# A nanobody against an anti-sigma F factor antagonist

The target, an anti-sigma F factor antagonist from Eubacteriales: MELDLEIRQDTLIVRPQGELDLGVADLLRHTLEDYLNRYNVRHLVLNLSRVTFIDSSCLGVILGRYKRLAREGGKVSLVGLQPHVHRICELSGLFQVMGEYSTEEEAIARAG

The starting nanobody: QVQLQESGGGLVQPGGSLRLSCAASGSTSGILLMGWYRQAPGKQRELVAAINLIGNTGYADSVKGRFTISRDNAKNTVYLQMNSLKPEDTAVYYCTALSYDDDEPYWGQGTQVTVSS

Predicted complex (target, then binder):
């Protein structure tokens, strides 16, 4: 898994690549927690356009970060979901609490 | 603390059927999604089917029309009915559960399904 992260004021943009599975769930969770602890993040933008697979381990990581941010009025946005990943996110109920967008720019503009 | 107990795997001829069961026990009130993944030798684990709290389902394209996932909410048990089985369905099948109450999903131990003449 390659992971690119960018801070823009109170927005954390995260761009994982490859497969988000049990083998990387701890790394993903710890990395996101470290950034949330270090910066005053109000908006987490997950660009999943290069993610080809996601399992329940990493869905749990995403949901956990939503729960943390939502406690303080923050939000999570999902970007560029491939069809298979989109379906599992939909089934898990993520779209009831997270916005879905085609691009990072849309997510940042429309979540404001 | 959720435990997942899988059953129903085995050896079956092409065109045959099997039904897998996965019973969840322990602290099950927070389970949002249950499903089945499979892993064939030398391949990556792939989603087969999933079902949420209200009964909405999703399937991998390779199994649509042949496999059906269902849920008994009173027993916290999901079933995978596998019909018209093909040799390429041969894999270890893993039950999984995503819980709102926990940061990590639960996985079963896996059950072998072998489709061979």
């Amino acid at each position: 898994m390659e992971l690119d992260l960018e801070i823009r004021q109170d927005t954390l943009i995260v761009r994982p690549q490859g497969e988000l599975d049990l083998g990387v769930a701890d790394l993903l969770r710890h990395t996101l927690e470290d950034y949330l602890n270090r910066y005053n993040v109000r908006h987490l933008v997950l660009n999943l356009s290069r993610v080809t697979f996601i399992d329940s381990s990493c869905l749990g990581v995403i949901l956990g970060r939503y729960k943390r941010l939502a406690r303080e009025g923050g939000k999570v946005s999902l970007v560029g979901l491939q069809p298979h990943v989109h379906r599992i996110c939909e089934l898990s109920g993520l779209f009831q609490v997270m916005g879905e967008y085609s691009t990072e720019e849309e997510a940042i503009a429309r979540a404001g | 603390q959720v435990q997942l107990q899988e059953s129903g795997g085995g050896l079956v001829q092409p065109g045959g059927s099997l039904r897998l069961s996965c019973a969840a026990s322990g602290s099950t009130s927070g389970i949002l999604l249950m499903g089945w993944y499979r892993q064939a030798p030398g391949k990556q684990r792939e989603l087969v089917a999933a079902i949420n709290l209200i009964g909405n389902t999703g399937y991998a394209d390779s199994v649509k029309g042949r496999f059906t996932i269902s849920r008994d909410n009173a027993k916290n048990t999901v079933y995978l009915q596998m019909n018209s089985l093909k040799p390429e369905d041969t894999a270890v099948y893993y039950c999984t559960a995503l819980s709102y109450d926990d940061d990590e999903p639960y996985w079963g131990q896996g059950t072998q399904v072998t489709v061979s003449s």

The site was largely helical. Target Leu59, Leu63, Ile88 and Leu91 offered hydrophobic surface, with the basic Arg29, Lys67 and Arg87 nearby and a loop carrying Phe53 and Asp55. The nanobody met it with all three CDR loops and part of its framework.

Nothing was measured at the bench: every structure and outcome came from a model. Each variant was compared with the template, meaning the best design up to that point. Mutations always refer to the nanobody, which is numbered sequentially rather than by an antibody scheme.

## Ala50→Leu/Gly58→Ile/Asp101→Gln

We began with three marginal contacts. In CDR2, Ala50 grazed target Ile88 and Leu91, and Gly58 grazed Arg87 and Leu91; in CDR3, Asp101 just reached target Lys67. The variant was predicted to bind more weakly. The model could not place it reliably, so no new contacts could be read. Added bulk may have crowded the target helix.

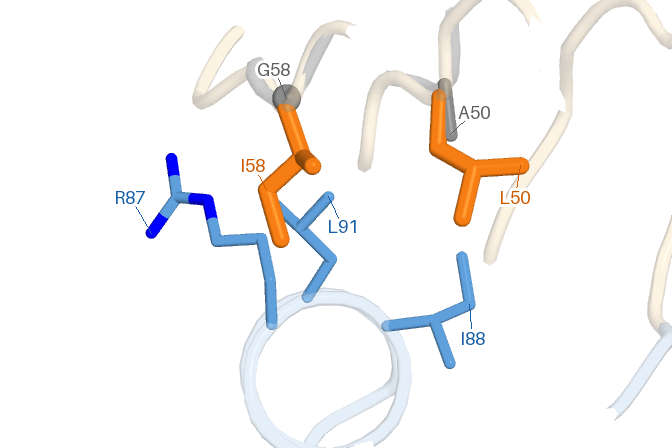
Gly58→Ile and Ala50→Leu laid onto the template's pose by target Arg87, Ile88 and Leu91, with old side chains gray, new ones orange and target residues blue. The close-ups each come from a single predicted structure, whose polar contacts are dashed; only those that persist from model to model count as bonds in the text.

## Asn56→Asp/Gly58→Gln/Tyr100→Trp/Glu104→Tyr

Asn56 and Gly58 both brushed target Leu91. Tyr100 lay against target Leu63 and Lys67, and Glu104 formed a salt bridge with target Arg29 while close to the like-charged Asp26. This combination came out ahead in the prediction and became the template.

Trp100 kept the old contacts and added target Tyr66. Asp56 settled against target Leu91, while Gln58 contacted Arg87 and Ile88 and hydrogen-bonded to the backbone of His84. Tyr104 gave up the salt bridge but escaped the repulsion, and framework Gln44 lost its bond to target Glu19. Broader packing probably outweighed the losses, though no single mutation could be credited.

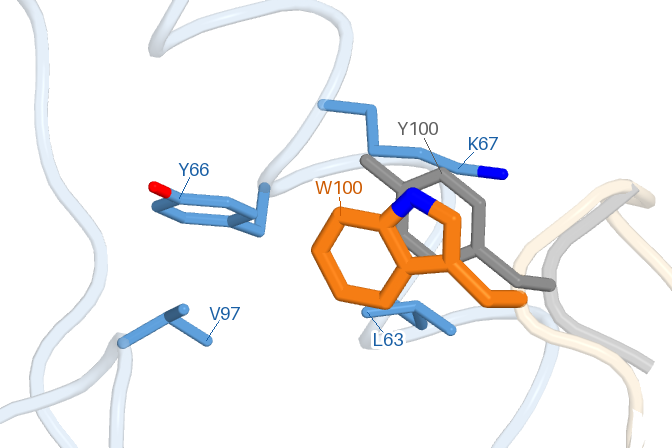
Tyr100→Trp beside target Leu63, Tyr66, Lys67 and Val97.

## Leu33→Phe/Met34→Thr/Pro105→Leu

In CDR1, Leu33 rested on target Ile88, Leu91 and Ser92, while Met34 had no lasting partner. Pro105 in CDR3 covered target Ser56 and Ser57. By the model, this variant was less likely to bind. It found no dependable pose, leaving the cause unexplained.

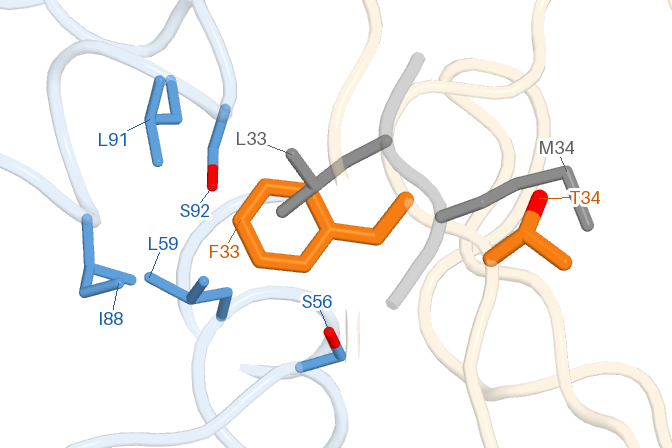
Leu33→Phe and Met34→Thr with target Leu59, Ile88, Leu91 and Ser92.

## Ile54→Ala/Thr57→Ser/Gln58→Ile/Tyr104→Glu

Ile54 made no regular contact, and the backbone of Thr57 bonded to target Arg87. Gln58 held the target's His84 backbone, and Tyr104 skimmed its Arg29. The prediction came out about level, so the template stayed.

Glu104 regained the salt bridge and Ile58 leaned on target Ile88 and Leu91, but both CDR2 hydrogen bonds disappeared and Leu33 left target Ile88. Gains and losses seemed to cancel.

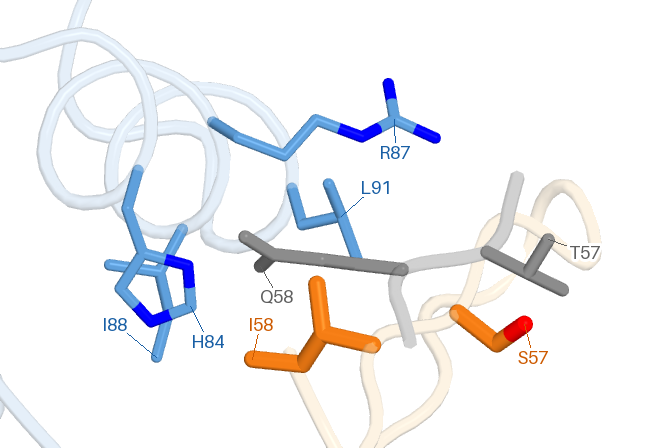
Gln58→Ile and Thr57→Ser near target His84, Arg87, Ile88 and Leu91.

## Leu33→Phe/Thr57→Ser/Pro105→Leu

Here again, Leu33 started on target Ile88, Leu91 and Ser92, Thr57 on Arg87, and Pro105 on the serine pair. The variant was predicted to bind more tightly and was carried forward.

Phe33 bridged target Leu59 and Leu91, a plausible job for a broad hydrophobic ring. Leu105 still covered the serines, while the binder's Ser57 only grazed target Arg87. Framework Tyr37 gained target Leu22 and a hydrogen bond to Asp55, and Gln58 bonded to the target's Ile54 backbone, although some packing on Arg87 and Lys67 was lost. Phe33 and Leu105 had fallen behind alongside Thr34, so their company evidently mattered.

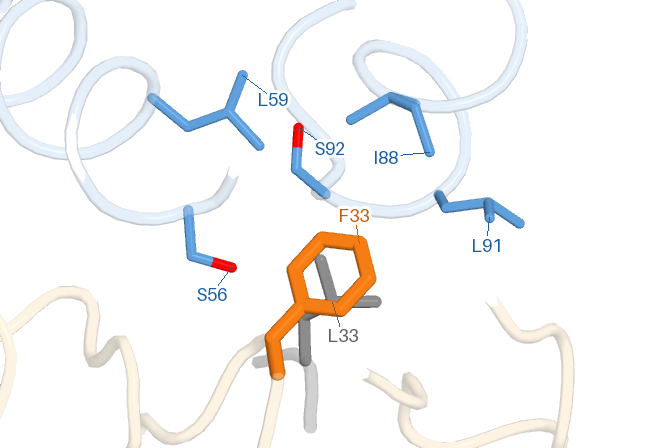
Leu33→Phe among target Ser56, Leu59, Ile88, Leu91 and Ser92.

## Ile54→Lys

The binder's Ile54, in CDR2, had no steady hold on the target. With lysine there, the design came out behind in the prediction. Lys54 found no partner either, and target Gly60 merely traded contact with Asp103 for Leu98. These contacts did not explain the result.

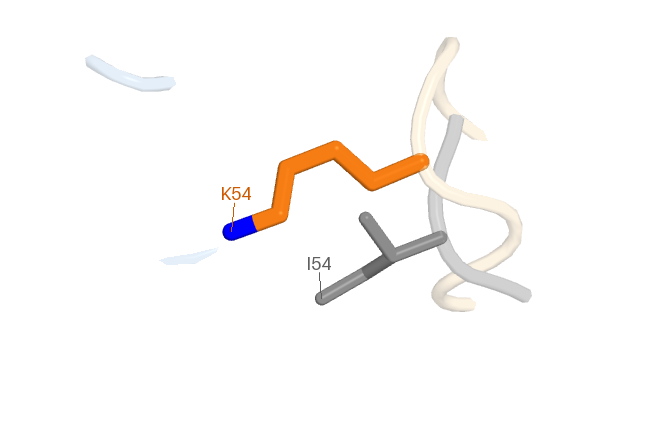
Ile54→Lys, with no target residue close enough to draw.

## Leu105→Asn

Leu105 lay over target Ser56 and Ser57. Swapping it for a polar residue of similar size made binding far less likely, by the model.

Asn105 kept both contacts and even hydrogen-bonded to target Ser56. However, Phe33 lost target Leu91, and Tyr37 shifted toward Phe53, losing Leu22 and its bond to Asp55. Leucine probably helped seat the surrounding interface in a way that an extra hydrogen bond could not replace.

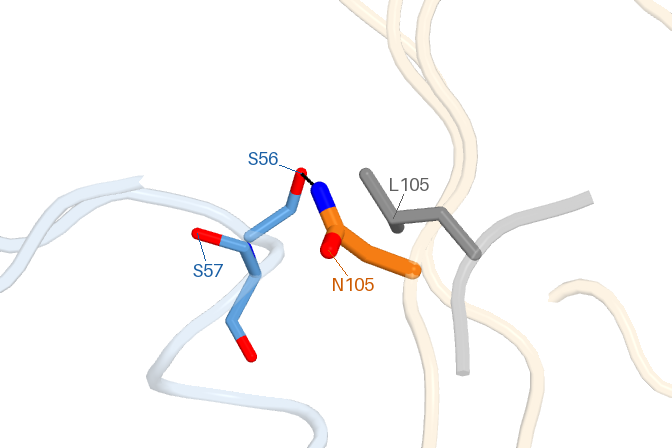
Leu105→Asn next to target Ser56 and Ser57.

## Ser99→Arg/Asp103→Glu/Tyr104→Asn/Leu105→Val

Within CDR3, Ser99 brushed target Leu63, and Asp103 formed salt bridges with target Arg29 and Arg65 while lying against Gly60 and Gly64. Tyr104 rested on target Arg29, and Leu105 on the serines. Predicted binding was much weaker, and no trustworthy pose emerged. Changing so much of a closely fitted loop may have spoiled its shape.

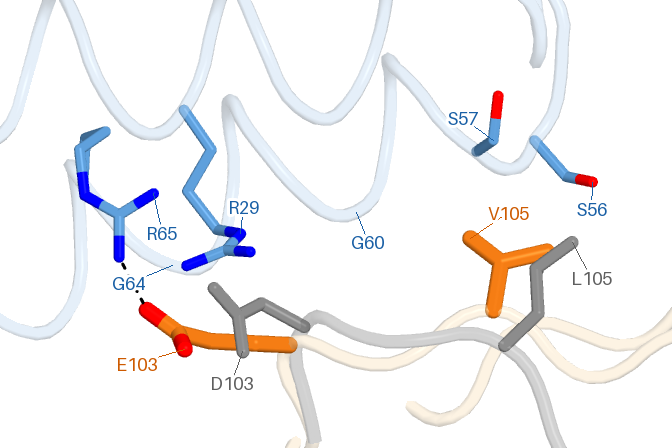
Asp103→Glu and Leu105→Val with target Arg29, Ser56, Ser57 and Arg65.

## Ser99→Thr

Ser99 had only that glancing contact with target Leu63. Adding a methyl group put the variant ahead in the prediction, and it became the template. Thr99 touched the target no more than serine had, but the backbone of Asp101 now bonded to target Lys67. The branched side chain may have steadied CDR3.

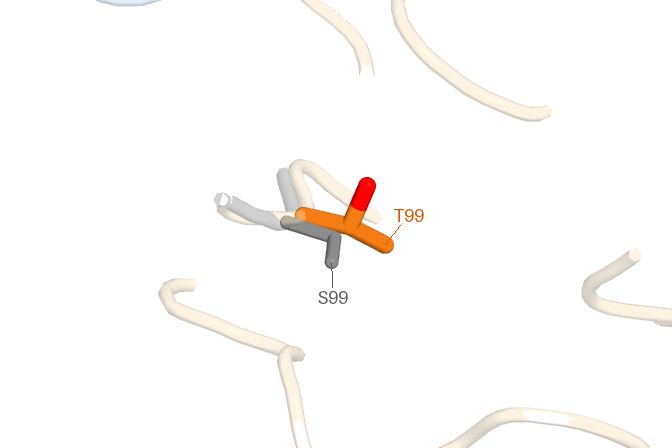
Ser99→Thr, with no target residue near enough to be shown.

## Met34→Thr/Leu53→Lys/Asp102→Tyr

Met34 and Leu53 had no regular partners, and Asp102 only skimmed target Lys67. The model judged this variant more likely to bind, so all three mutations were kept. Thr34 and Lys53 stayed out of contact, Tyr102 remained peripheral, and Asp103 lost target Gly60. The contacts offered no explanation, but Thr34 was clearly acceptable in this setting.

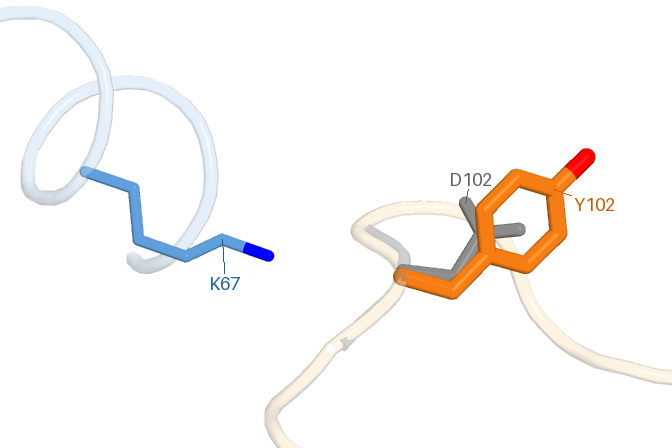
Asp102→Tyr near target Lys67.

## Ser57→Thr/Gln58→Leu/Leu105→Pro

By now the backbone of the binder's Ser57 bonded to target Arg87. Gln58 held the target's Ile54 backbone and touched Ile88, while Leu105 covered the target serines. The variant fell far behind in the prediction, without a credible pose.

Leucine at 58 could not supply glutamine's side-chain hydrogen bond, which may have contributed. Thr57 and Pro105 had both served in earlier templates, so neither was unsuitable in every context.

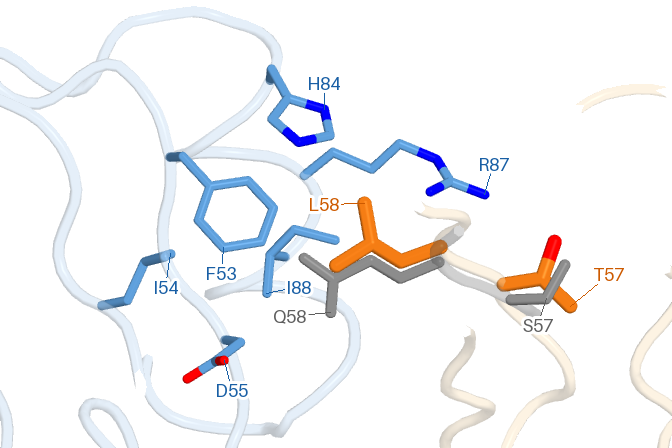
Gln58→Leu and Ser57→Thr laid onto the template's pose near target Ile54, Arg87 and Ile88.

## Phe33→Trp/Tyr104→Phe/Leu105→Phe

Phe33 sat against target Leu59, Leu91 and Ser92, Tyr104 against Arg29, and Leu105 against the serines. This all-aromatic set was predicted to bind much more weakly. No reliable complex was obtained; the larger rings at 33 and 105 may have exceeded the available room.

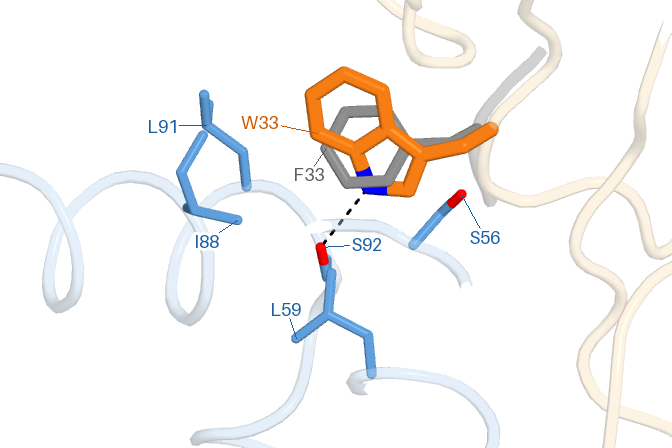
Phe33→Trp amid target Ser56, Leu59, Ile88, Leu91 and Ser92.

## Gly30→Asn/Ile54→Lys/Tyr102→Trp

Neither Gly30 in CDR1 nor the binder's Ile54 engaged the target steadily, and Tyr102 grazed target Lys67. Tighter binding was predicted, and the variant became the template.

Asn30 and Lys54 made no lasting contacts, and Trp102 still only brushed the lysine, so the gain had no visible source. Lys54 had been unfavorable alone; either its companions compensated or the changed background suited it.

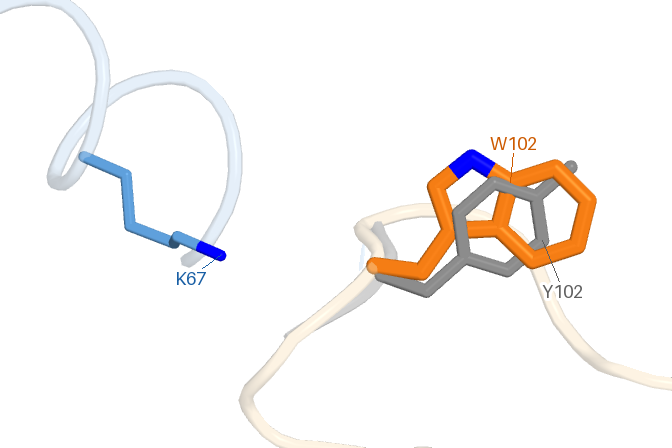
Tyr102→Trp beside target Lys67.

## Asp103→Glu/Tyr104→Pro/Leu105→Arg

Asp103 paired with target Arg29 and Arg65, Tyr104 lay along Arg29, and Leu105 capped the serines. The replacements left the design far less likely to bind, by the model.

Glu103 kept both salt bridges but lost the backbone bond to target Arg29, which Pro104 hardly reached. Arg105 left the serines and pressed against that same arginine. Despite some new contacts elsewhere, Tyr37 lost target Leu22 and its bond to Asp55. Charge repulsion and the loss of leucine's packing were likely contributors.

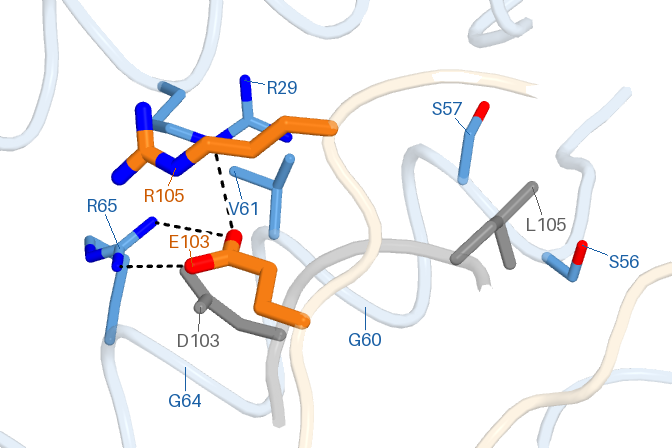
Asp103→Glu and Leu105→Arg with target Arg29, Ser56, Ser57, Gly60 and Arg65.

## Ser57→Glu

The binder's Ser57 reached target Arg87 through a backbone hydrogen bond. With glutamate in its place, the design was predicted to bind far more weakly.

Glu57 made no steady contact at all. Neighboring Asp56 formed a salt bridge with target Arg87, while Tyr37 lost its packing on target Asp55. The longer, charged side chain may have displaced this stretch of CDR2, and the new ion pair did not compensate.

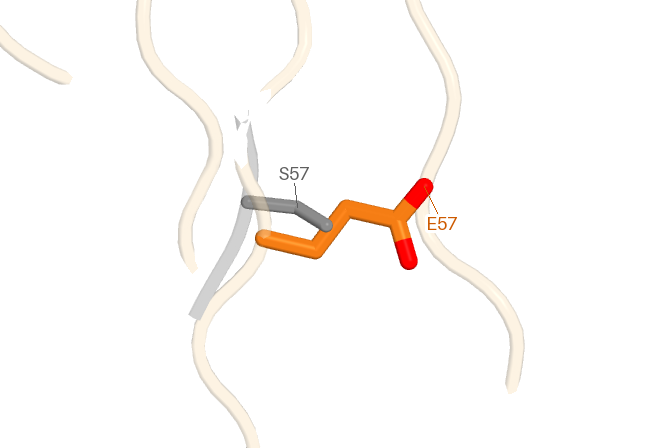
Ser57→Glu, with no target residue within drawing distance.

## Phe33→Thr/Asn52→Thr/Ser57→Thr/Tyr104→Arg

Phe33 spanned target Leu59 and Leu91, and Asn52 bonded to the backbone of that Leu91. The binder's Ser57 held target Arg87, and Tyr104 rested on Arg29. This variant came out behind in the prediction.

Thr33 traded hydrophobic packing for a hydrogen bond to target Ser56. Thr52 touched target Ile88 and Leu91 without the old bond, Thr57 disengaged, and Arg104 met the like charge of target Arg29. These costs apparently exceeded the gains, which included a salt bridge from Asp56 to target Arg87.

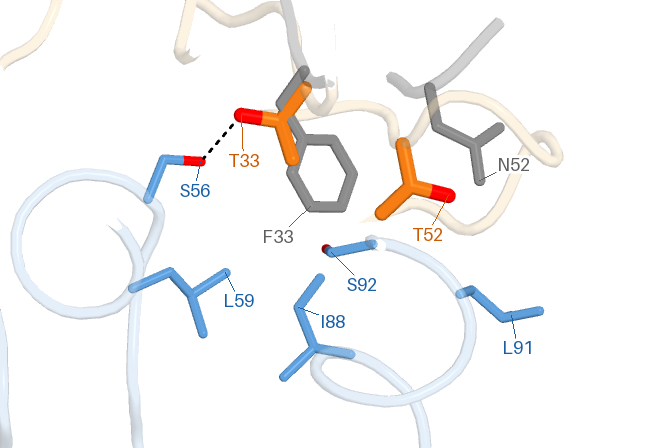
Phe33→Thr and Asn52→Thr near target Ser56, Leu59, Ile88 and Leu91.

## What the target asks of a binder

The best design was the template that emerged from Gly30→Asn/Ile54→Lys/Tyr102→Trp. It came out far ahead of the starting nanobody in the prediction, with a confidently modelled interface.

Its sequence: QVQLQESGGGLVQPGGSLRLSCAASGSTSNILFTGWYRQAPGKQRELVAAINKKGDSQYADSVKGRFTISRDNAKNTVYLQMNSLKPEDTAVYYCTALTWDWDYLYWGQGTQVTVSS

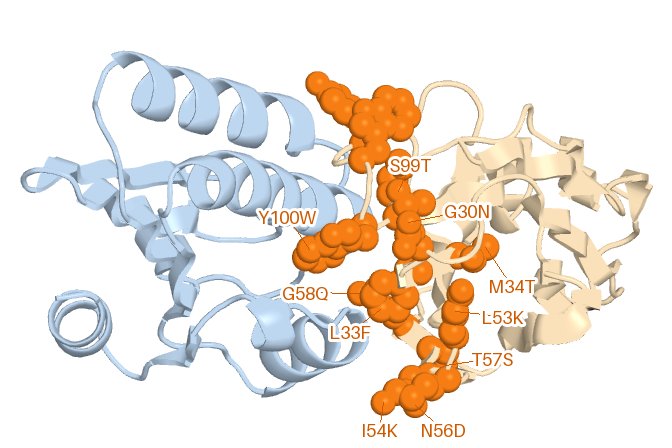
The final complex, with the target pale blue, the binder pale orange and side chains that differ from the start as orange spheres.

The predictions favored hydrophobic side chains of the proper size: Phe33 across target Leu59 and Leu91, Trp100 on target Leu63, Tyr66 and Val97, and Leu105 over target Ser56 and Ser57. The framework shared the work, with Tyr37, Arg45 and Trp107 gathered on target Leu22, and Leu47 on Phe53.

Around that core, they favored well-placed polar groups. Acidic Asp103 paired with target Arg29 and Arg65, and Tyr37 bonded to target Asp55. Asn52 and Gln58 reached the target's backbone, while the backbones of binder residues 57, 100 and 101 held target Arg87 and Lys67. Position 57 did best with a small side chain, and position 99 with threonine.

Single mutations argued most strongly against asparagine at 105 and glutamate at 57, even though each brought a new polar contact. Combined mutations suggested, less certainly, avoiding positive charge beside target Arg29 and further bulk at 33 and 105. Several mutations appeared in both favored and disfavored variants, so these predicted preferences depended on the residues around them.